The target is a bacterial lipoyl-binding domain-containing protein: MTTVRGCNLPEDVFYLIEKHVWAKPVDGGSVRVGMTAVAAKLSGGKLAAVTIRKKNLGQPVAQGKSVATVESSKYVGPVVSPVSGTLLRGNDKLEADPNLAVTDPYGEGWIAEIQASAWDAEKGGLATGSDGIAKYQAKLEADGISCE

The starting binder is a 72-residue minibinder: QSLMEMLEFSERTGFPVFDRDFIYELRRELGLESMQDLFLYLEDHPEAFVEAARANPGNAERTAADLRRRVQ

A model of the two together, with the target as the first chain:
């Protein structure tokens, strides 16, 4: 588990760094997505809701487009998908405990599961491994972001 | 003016964080049923946010100060 400027950034997921989201292939050929620990910090560290609209289930989502909404007491914002595909499901645990997305963003706090339509083509534009962590560190330094 | 700083912060960092009261009012004014519809709309019509922000400066200074604190 790698920590950069106090932010937990594991090497085993694929980042869309500019949007602070991650993608991870799971068994069965789908891809799980969530927000990074950086997004959790920037959201203020406490969420009141994470919402996926039911009518969007089974519908397409394009890379970079909103797949979910996160809300705190003062702020609201979108979570974008790092991959294109079909929205299979949201994480039902977040209905009762939205702060799982803050306390365990890469584990139980995953937000959506996508049947990726172009994973092989799109994953090359995502950052992963030690090189990906170095790129994320450069972004954090450039933007003055710290999780400490 | 401070809402414009919030928009610039969101674009620079890539993490869009919007004042909740402002965004709920904008959704209502646009007649949209959900926040997800609003954010999809704003992706194609960013001028709607800018125009609304200029018309309703509100507590934008408090919001900008809070955003600056989050990066530290």
């Amino acid at each position: 588990m790698t920590t950069v400027r106090g932010c937990n950034l594991p090497e085993d997921v694929f980042y869309l760094i500019e949007k602070h989201v991650w993608a991870k292939p799971v068994d069965g050929g789908s891809v799980r997505v969530g927000m990074t620990a950086v997004a959790a910090k920037l959201s203020g560290g406490k969420l009141a809701a994470v919402t996926i609209r039911k009518k969007n289930l089974g519908q397409p989502v394009a890379q970079g487009k909103s797949v979910a909404t996160v809300e705190s007491s003062k702020y609201v914002g979108p979570v974008v998908s790092p991959v294109s595909g079909t929205l299979l499901r949201g994480n039902d645990k977040l209905e009762a405990d939205p702060n799982l997305a803050v306390t365990d963003p890469y584990g139980e706090g995953w937000i959506a599961e996508i049947q990726a339509s172009a994973w092989d083509a799109e994953k090359g534009g995502l950052a992963t491994g030690s090189d990906g962590i170095a790129k994320y560190q450069a972004k954090l330094e450039a933007d003055g972001i710290s999780c400490e | 003016q401070s809402l414009m700083e919030m928009l610039e912060f969101s674009e620079r960092t890539g993490f869009p964080v919007f004042d909740r009261d402002f965004i709920y009012e904008l959704r209502r004014e646009l007649g949209l049923e959900s926040m997800q519809d609003l954010f999809l709309y704003l992706e194609d019509h960013p001028e709607a946010f800018v125009e609304a922000a200029r018309a309703n400066p509100g507590n934008a200074e408090r919001t900008a100060a809070d955003l600056r604190r989050r990066v530290q």

The site centres on the target's strands around Thr69, Glu71 and Val76 to Pro78, together with the loop carrying Lys74 and Tyr75. Target residues His20, Leu42, Arg53, Lys65, Ser66 and Asp143 flank it. Every complex here is a computed model, and every binding outcome is a prediction rather than a measurement.

All mutations are in the binder. Each candidate is made from, and compared with, the current lead, which at first is the starting design.

## Candidate 1

What happens with tyrosine in place of Thr63 and asparagine in place of Gln72? Thr63 only grazes the target's Tyr75, and Gln72 has no lasting contact.

Result: The modelled interaction is essentially unchanged, and the lead stays. Neither new residue holds a contact, so both positions probably lie outside the working interface.

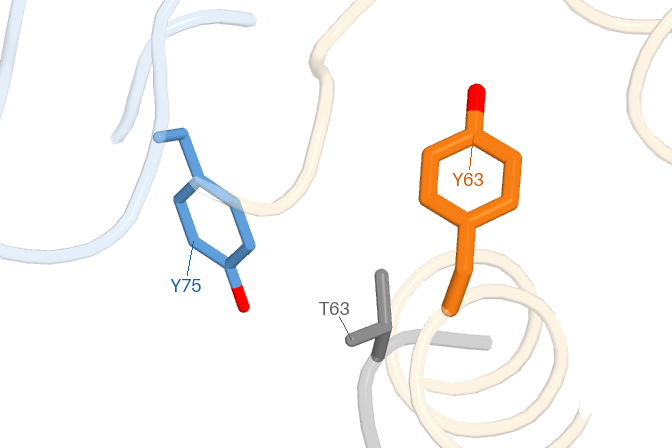
Tyrosine in place of Thr63 near target Tyr75, with the old side chain gray, the new one orange and the target blue. Dashes in these pictures mark polar contacts in a single prediction; the description keeps to bonds found in a majority of the models.

## Candidate 2

How does the binder fare with glutamate in place of both Asp19 and Arg70? Asp19 brushes target Lys74 and Tyr75. Arg70 lies against that tyrosine and hydrogen-bonds to the backbone of target Leu42 and Ser43.

Result: The pair is predicted to be harmless but brings no gain. Both glutamates merely skim the target, suggesting that the arginine's bonds are dispensable.

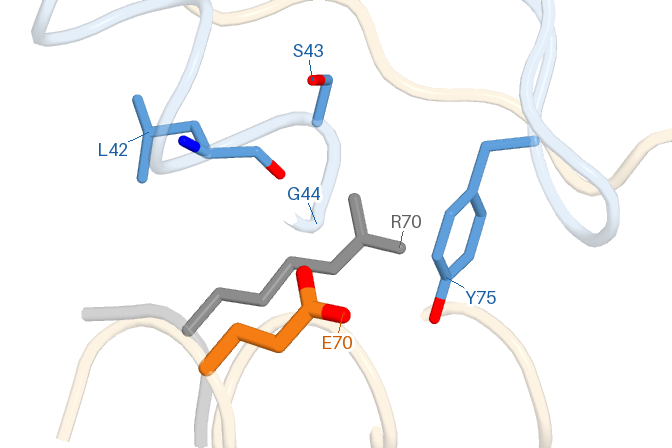
Glutamate in place of Arg70, with target Leu42, Ser43, Gly44 and Tyr75.

## Candidate 3

What about alanine in place of Phe39 and threonine in place of Arg70? Phe39, in the third helix, covers target Val76, Gly77 and Pro78, while Arg70 reaches target Leu42, Ser43 and Tyr75.

Result: Predicted binding holds level, and the lead is kept. Both positions lose nearly all contact. New packing of binder Met6 on target Tyr75 may partly compensate.

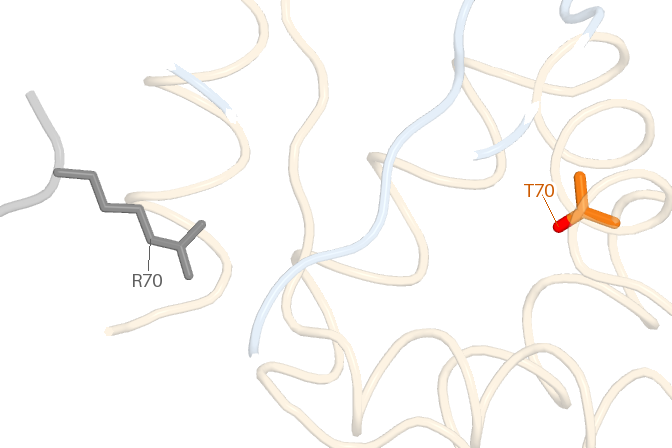
Threonine in place of Arg70, with the old binder laid onto the new pose and no target residue near enough to draw.

## Candidate 4

What follows from methionine in place of Phe18 and glutamine in place of Phe39? Phe18 pairs backbone to backbone with target Val76, and Phe39 rests on the target's Val76 to Pro78 stretch.

Result: The modelled interaction hardly shifts, so neither mutation is kept. Met18 preserves the backbone bond. Gln39 hydrogen-bonds to target Ser66, Thr69 and Gly77, apparently an even trade for aromatic packing.

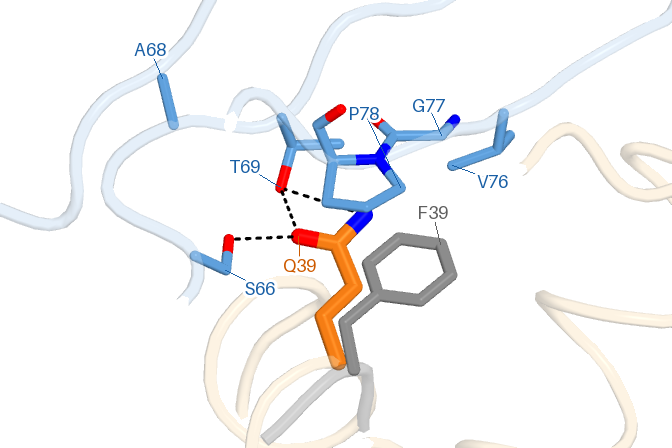
Glutamine in place of Phe39, with target Ser66, Thr69 and Val76 to Pro78.

## Candidate 5

What comes of leucine in place of Met35 and glutamine in place of Glu43? In the binder's third helix, Met35 sits on target Thr69. Glu43 forms a salt bridge with target Lys65 and a hydrogen bond to the backbone of target Ser66.

Result: The modelled interaction gets much stronger, making this the current lead. Leu35 stays on Thr69, while Gln43 gives up the salt bridge, keeps the hydrogen bond and packs against Lys65 and Ser66. A less flexible hydrophobic side chain and a neutral amide may fit better, though their contributions cannot be separated.

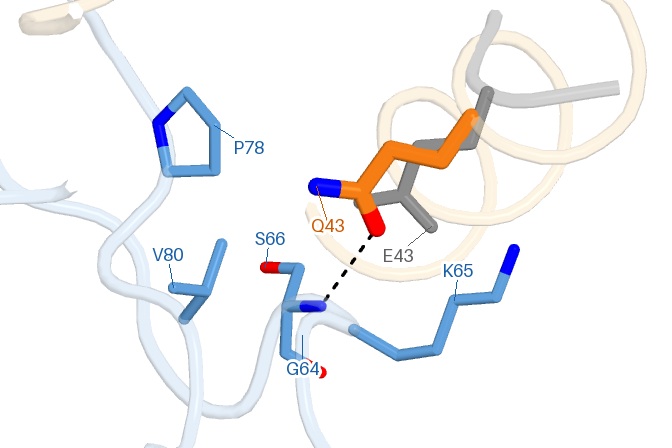
Glutamine in place of Glu43, with target Gly64, Lys65, Ser66 and Pro78.

## Candidate 6

What is the effect of leucine in place of both Phe18 and Arg70? Phe18 makes its backbone bond to target Val76, and Arg70 has no stable contact in the current lead.

Result: The pair is predicted to be harmful and is dropped. Leu18 retains the bond and Leu70 stays clear of the target. Binder Thr13 loses a backbone bond to target Lys139, but the contacts offer no clear explanation.

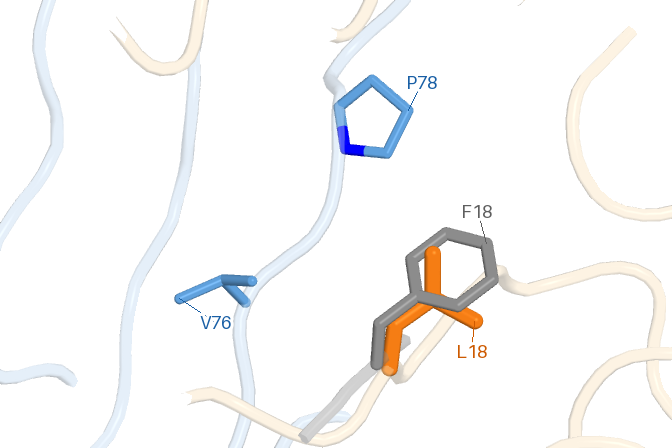
Leucine in place of Phe18, with target Val76 and Pro78.

## Candidate 7

How do leucine in place of Phe15 and tyrosine in place of Phe18 compare? From the loop after the first helix, Phe15 nestles among target His20, Ala39, Leu42 and Ser43, and Phe18 bonds to target Val76.

Result: Predicted binding stays about the same, as does the lead. Leu15 keeps that packing except on Ser43, and Tyr18 keeps the backbone bond. A sizeable hydrophobic group seems sufficient at position 15.

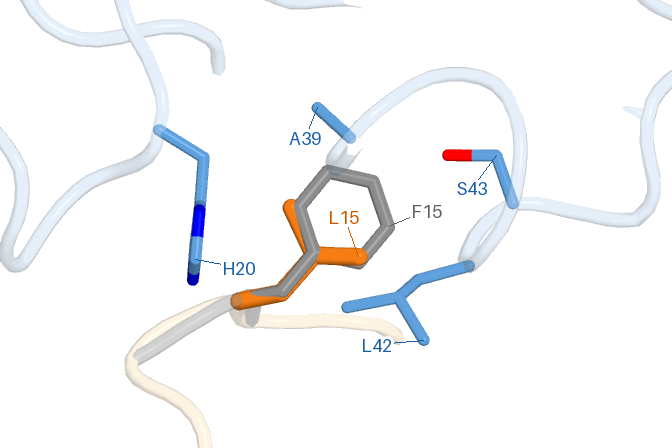
Leucine in place of Phe15, with target His20, Ala39, Leu42 and Ser43.

## Candidate 8

What happens with alanine in place of Gly14 and arginine in place of Gln36? Gly14 lightly touches target Glu18, Lys19 and His20. Gln36 packs on target Ser66 and Val67, hydrogen-bonding to the serine's side chain and backbone.

Result: The modelled interaction gets far weaker, and both are discarded. Arg36 reaches target Asn56 but loses the bond to the serine side chain. Ala14 presses on Glu18 and Lys19, while binder Phe9 and Thr13 lose contacts. Either the lost bond or a crowded loop could be responsible.

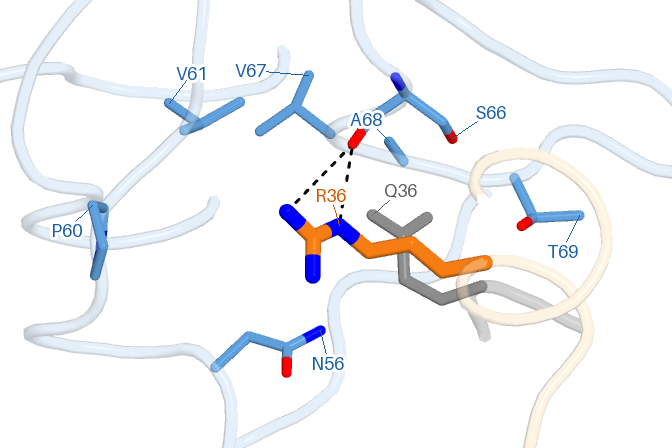
Arginine in place of Gln36, with target Asn56, Ser66, Val67 and Thr69.

## Candidate 9

What about tyrosine in place of Arg12 and threonine in place of Ser34? Arg12 now only skims target Lys139 and Asp143, and Ser34 leans on target Arg53.

Result: This pair is predicted to be very harmful, so the lead stands. Thr34 still meets Arg53, and Tyr12 engages target Lys139, Ala142 and Asp143. However, binder Met6, Phe9 and Thr13 lose contacts, hinting that the first helix shifts.

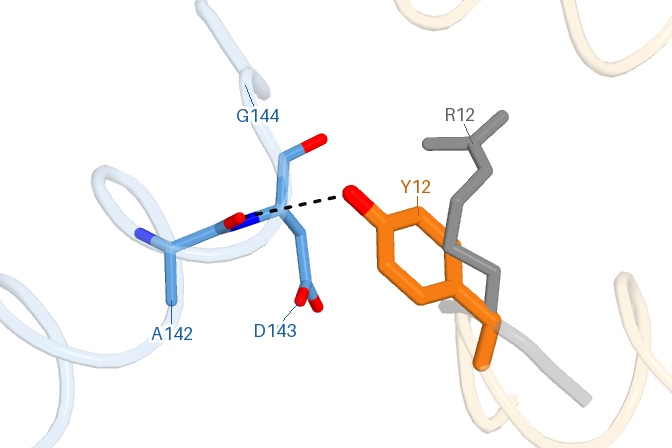
Tyrosine in place of Arg12, with target Ala142, Asp143 and Gly144.

## Candidate 10

What follows from tyrosine in place of Phe39 and isoleucine in place of Asp44? Phe39 covers target Val76 to Pro78, and Asp44 forms a salt bridge with target Lys65.

Result: Predicted binding weakens sharply, and neither is kept. Tyr39 hydrogen-bonds to the Val76 backbone, while Ile44 loses touch with the target. Since position 39 tolerates other changes in the starting design, the missing salt bridge is the likelier cause, though this is unproven.

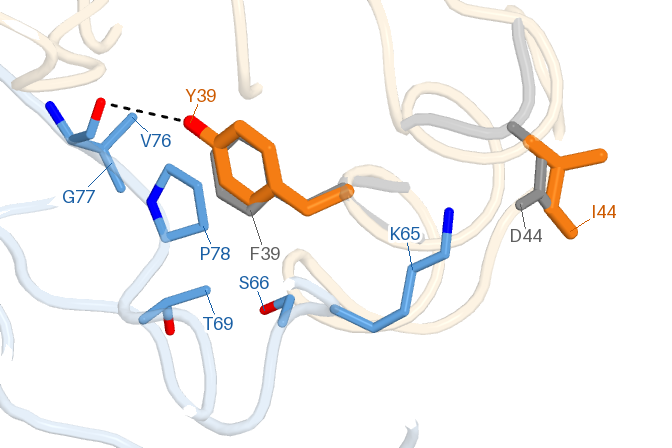
Tyrosine in place of Phe39 and isoleucine in place of Asp44, with target Lys65, Ser66 and Val76 to Pro78.

## Candidate 11

How does the binder fare with phenylalanine in place of both Met6 and Arg20? Both touch target Tyr75. Arg20, in the second helix, also forms a salt bridge with target Glu71 and a backbone bond with target Lys74.

Result: The modelled interaction is much weaker, and the lead remains. Phe6 still packs on Tyr75 and Phe20 keeps the backbone bond. Glu71, however, now faces an uncharged ring, which is probably costly.

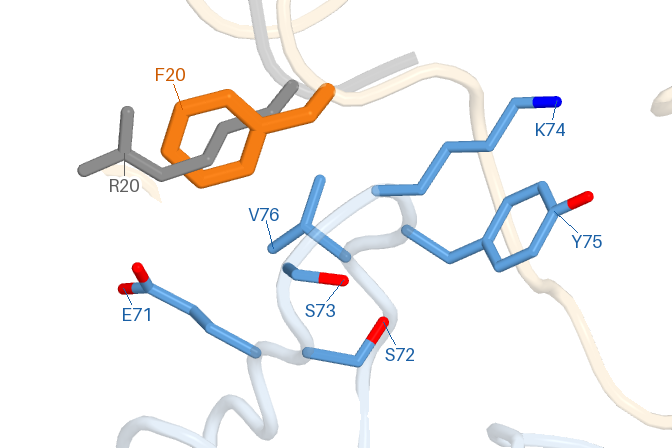
Phenylalanine in place of Arg20, with target Glu71 and Lys74 to Val76.

## Candidate 12

What comes of aspartate in place of Pro16 and isoleucine in place of Val17? In the binder's loop, Pro16 rests on target Pro78, and Val17 brushes target Tyr75 and Val76.

Result: These mutations are predicted to be very helpful, and the candidate becomes the current lead. Asp16 stays on Pro78 and adds a salt bridge to target Lys19, while the longer Ile17 packs on Tyr75. Charge pairing and fuller packing may both contribute.

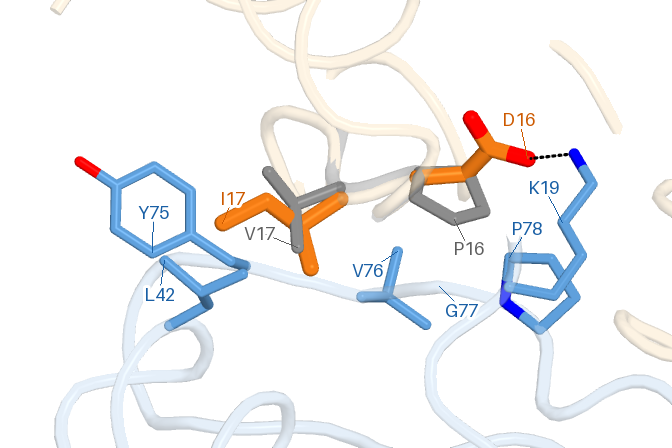
Aspartate in place of Pro16 and isoleucine in place of Val17, with target Lys19, Tyr75, Val76 and Pro78.

## Candidate 13

What is the effect of serine in place of Phe15 and lysine in place of Leu35? Phe15 fills the patch around target His20, Ala39, Leu42 and Ser43, and Leu35 sits on target Thr69.

Result: A large drop in predicted binding rules the pair out. Ser15 hydrogen-bonds to His20 but leaves the patch uncovered. Lys35 gains a salt bridge to target Glu71, which loses its hydrogen bond from binder Tyr24. The new polar contacts apparently cannot replace what is lost.

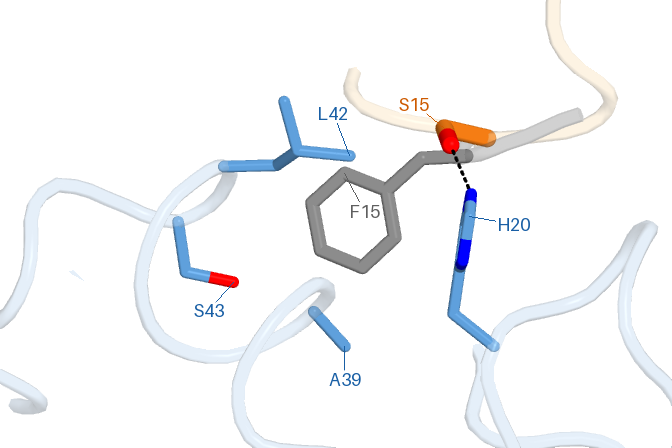
Serine in place of Phe15, with target His20, Ala39, Leu42 and Ser43.

## Candidate 14

What happens with tyrosine in place of Thr13 and glutamine in place of Arg20? Thr13 makes backbone bonds to target His20 and Lys139 and packs on target Asp143 and Ile145. Arg20 pairs with target Glu71 and lies along target Lys74 and Tyr75.

Result: The modelled interaction gets far weaker, leaving the lead in place. Tyr13 reaches target Leu42 but loses the Lys139 bond. Gln20 offers Glu71 only a neutral hydrogen bond and leaves Tyr75. As with phenylalanine, losing the arginine's charge is a plausible cause, though Tyr13 may share the blame.

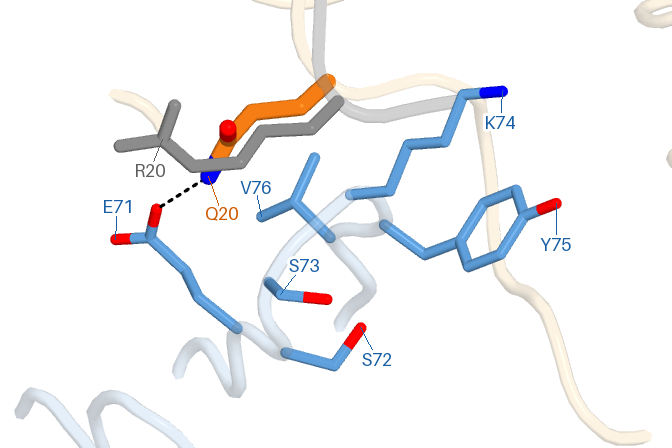
Glutamine in place of Arg20, with target Glu71 and Lys74 to Val76.

## Candidate 15

What about arginine in place of Phe9 and asparagine in place of Asp19? Phe9, in the first helix, packs on target Leu42, and Asp19 grazes target Lys74 to Val76.

Result: The modelled interaction gets stronger, and this becomes the current lead. Arg9 keeps the packing and adds a hydrogen bond to the Leu42 backbone, while Asn19 remains peripheral. Binder Ile17 also spreads onto target Ser43 and Val76. The new bond may help, but neither mutation is tested alone.

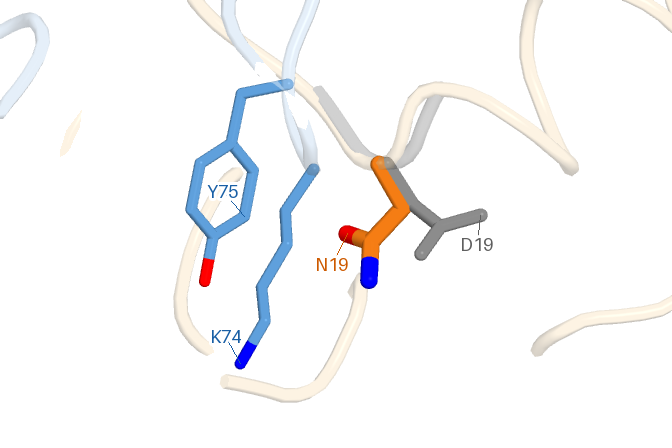
Asparagine in place of Asp19, with target Lys74 and Tyr75.

## Candidate 16

What follows from leucine in place of Gln36 and glutamate in place of Asp37? Gln36 hydrogen-bonds to target Ser66 and packs on target Val67, and Asp37 forms a salt bridge with target Arg53.

Result: The pair is predicted to be very harmful and is set aside. Glu37 preserves the salt bridge. Leu36 packs more widely but cannot hydrogen-bond to Ser66. Arginine here also loses the bond to that side chain, suggesting that it matters.

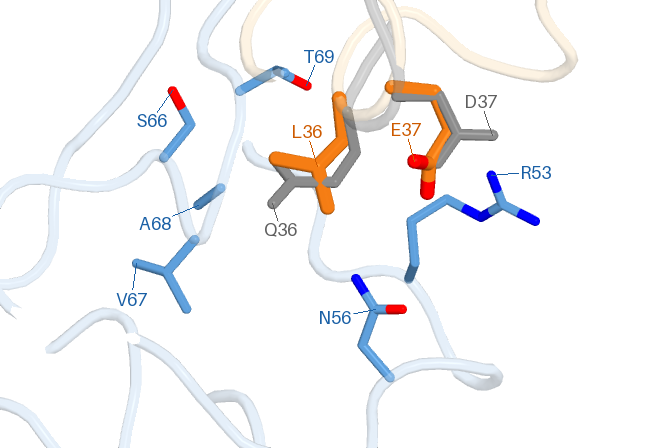
Leucine in place of Gln36 and glutamate in place of Asp37, with target Arg53, Asn56, Ser66 and Val67.

## What the target wants

The best design is candidate 15, which carries Arg9, Asp16, Ile17, Asn19, Leu35 and Gln43. It has a confidently modelled interface and is predicted to bind far better than the start: QSLMEMLERSERTGFDIFNRDFIYELRRELGLESLQDLFLYLQDHPEAFVEAARANPGNAERTAADLRRRVQ

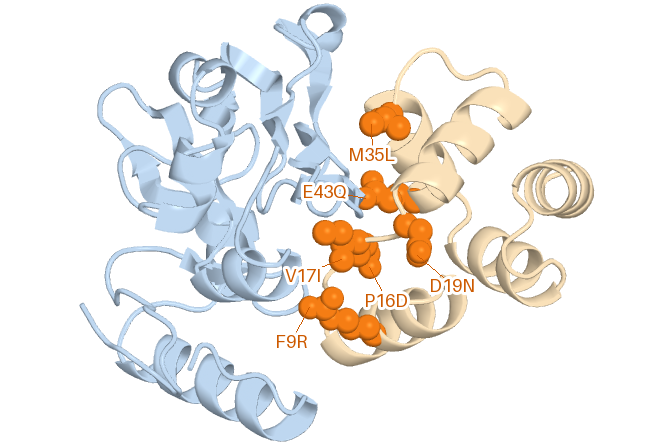
The final complex, with the target pale blue, the binder pale orange and the changed side chains as orange spheres.

Because the mutations come in pairs, preferences at single positions are inferences. The predictions favor a binder whose backbone pairs with target Val76 and Lys74 through positions 18 and 20. Hydrophobic side chains suit binder position 15 against target Ala39 and Leu42, position 17 against target Tyr75, and position 35 against target Thr69.

Around this core, the models favor matched charges: binder Arg20 with target Glu71, and binder Asp16, Asp37 and Asp44 with target Lys19, Arg53 and Lys65, respectively. Glutamines at binder positions 36 and 43 suit target Ser66, and binder Arg9 can bond to the backbone of target Leu42.

The predictions argue against removing the charge at binder position 20 or 44, replacing Gln36, shrinking position 15 to a polar residue, or adding bulk at positions 12 to 14. Binder positions 63, 70 and 72 appear to offer little at this interface.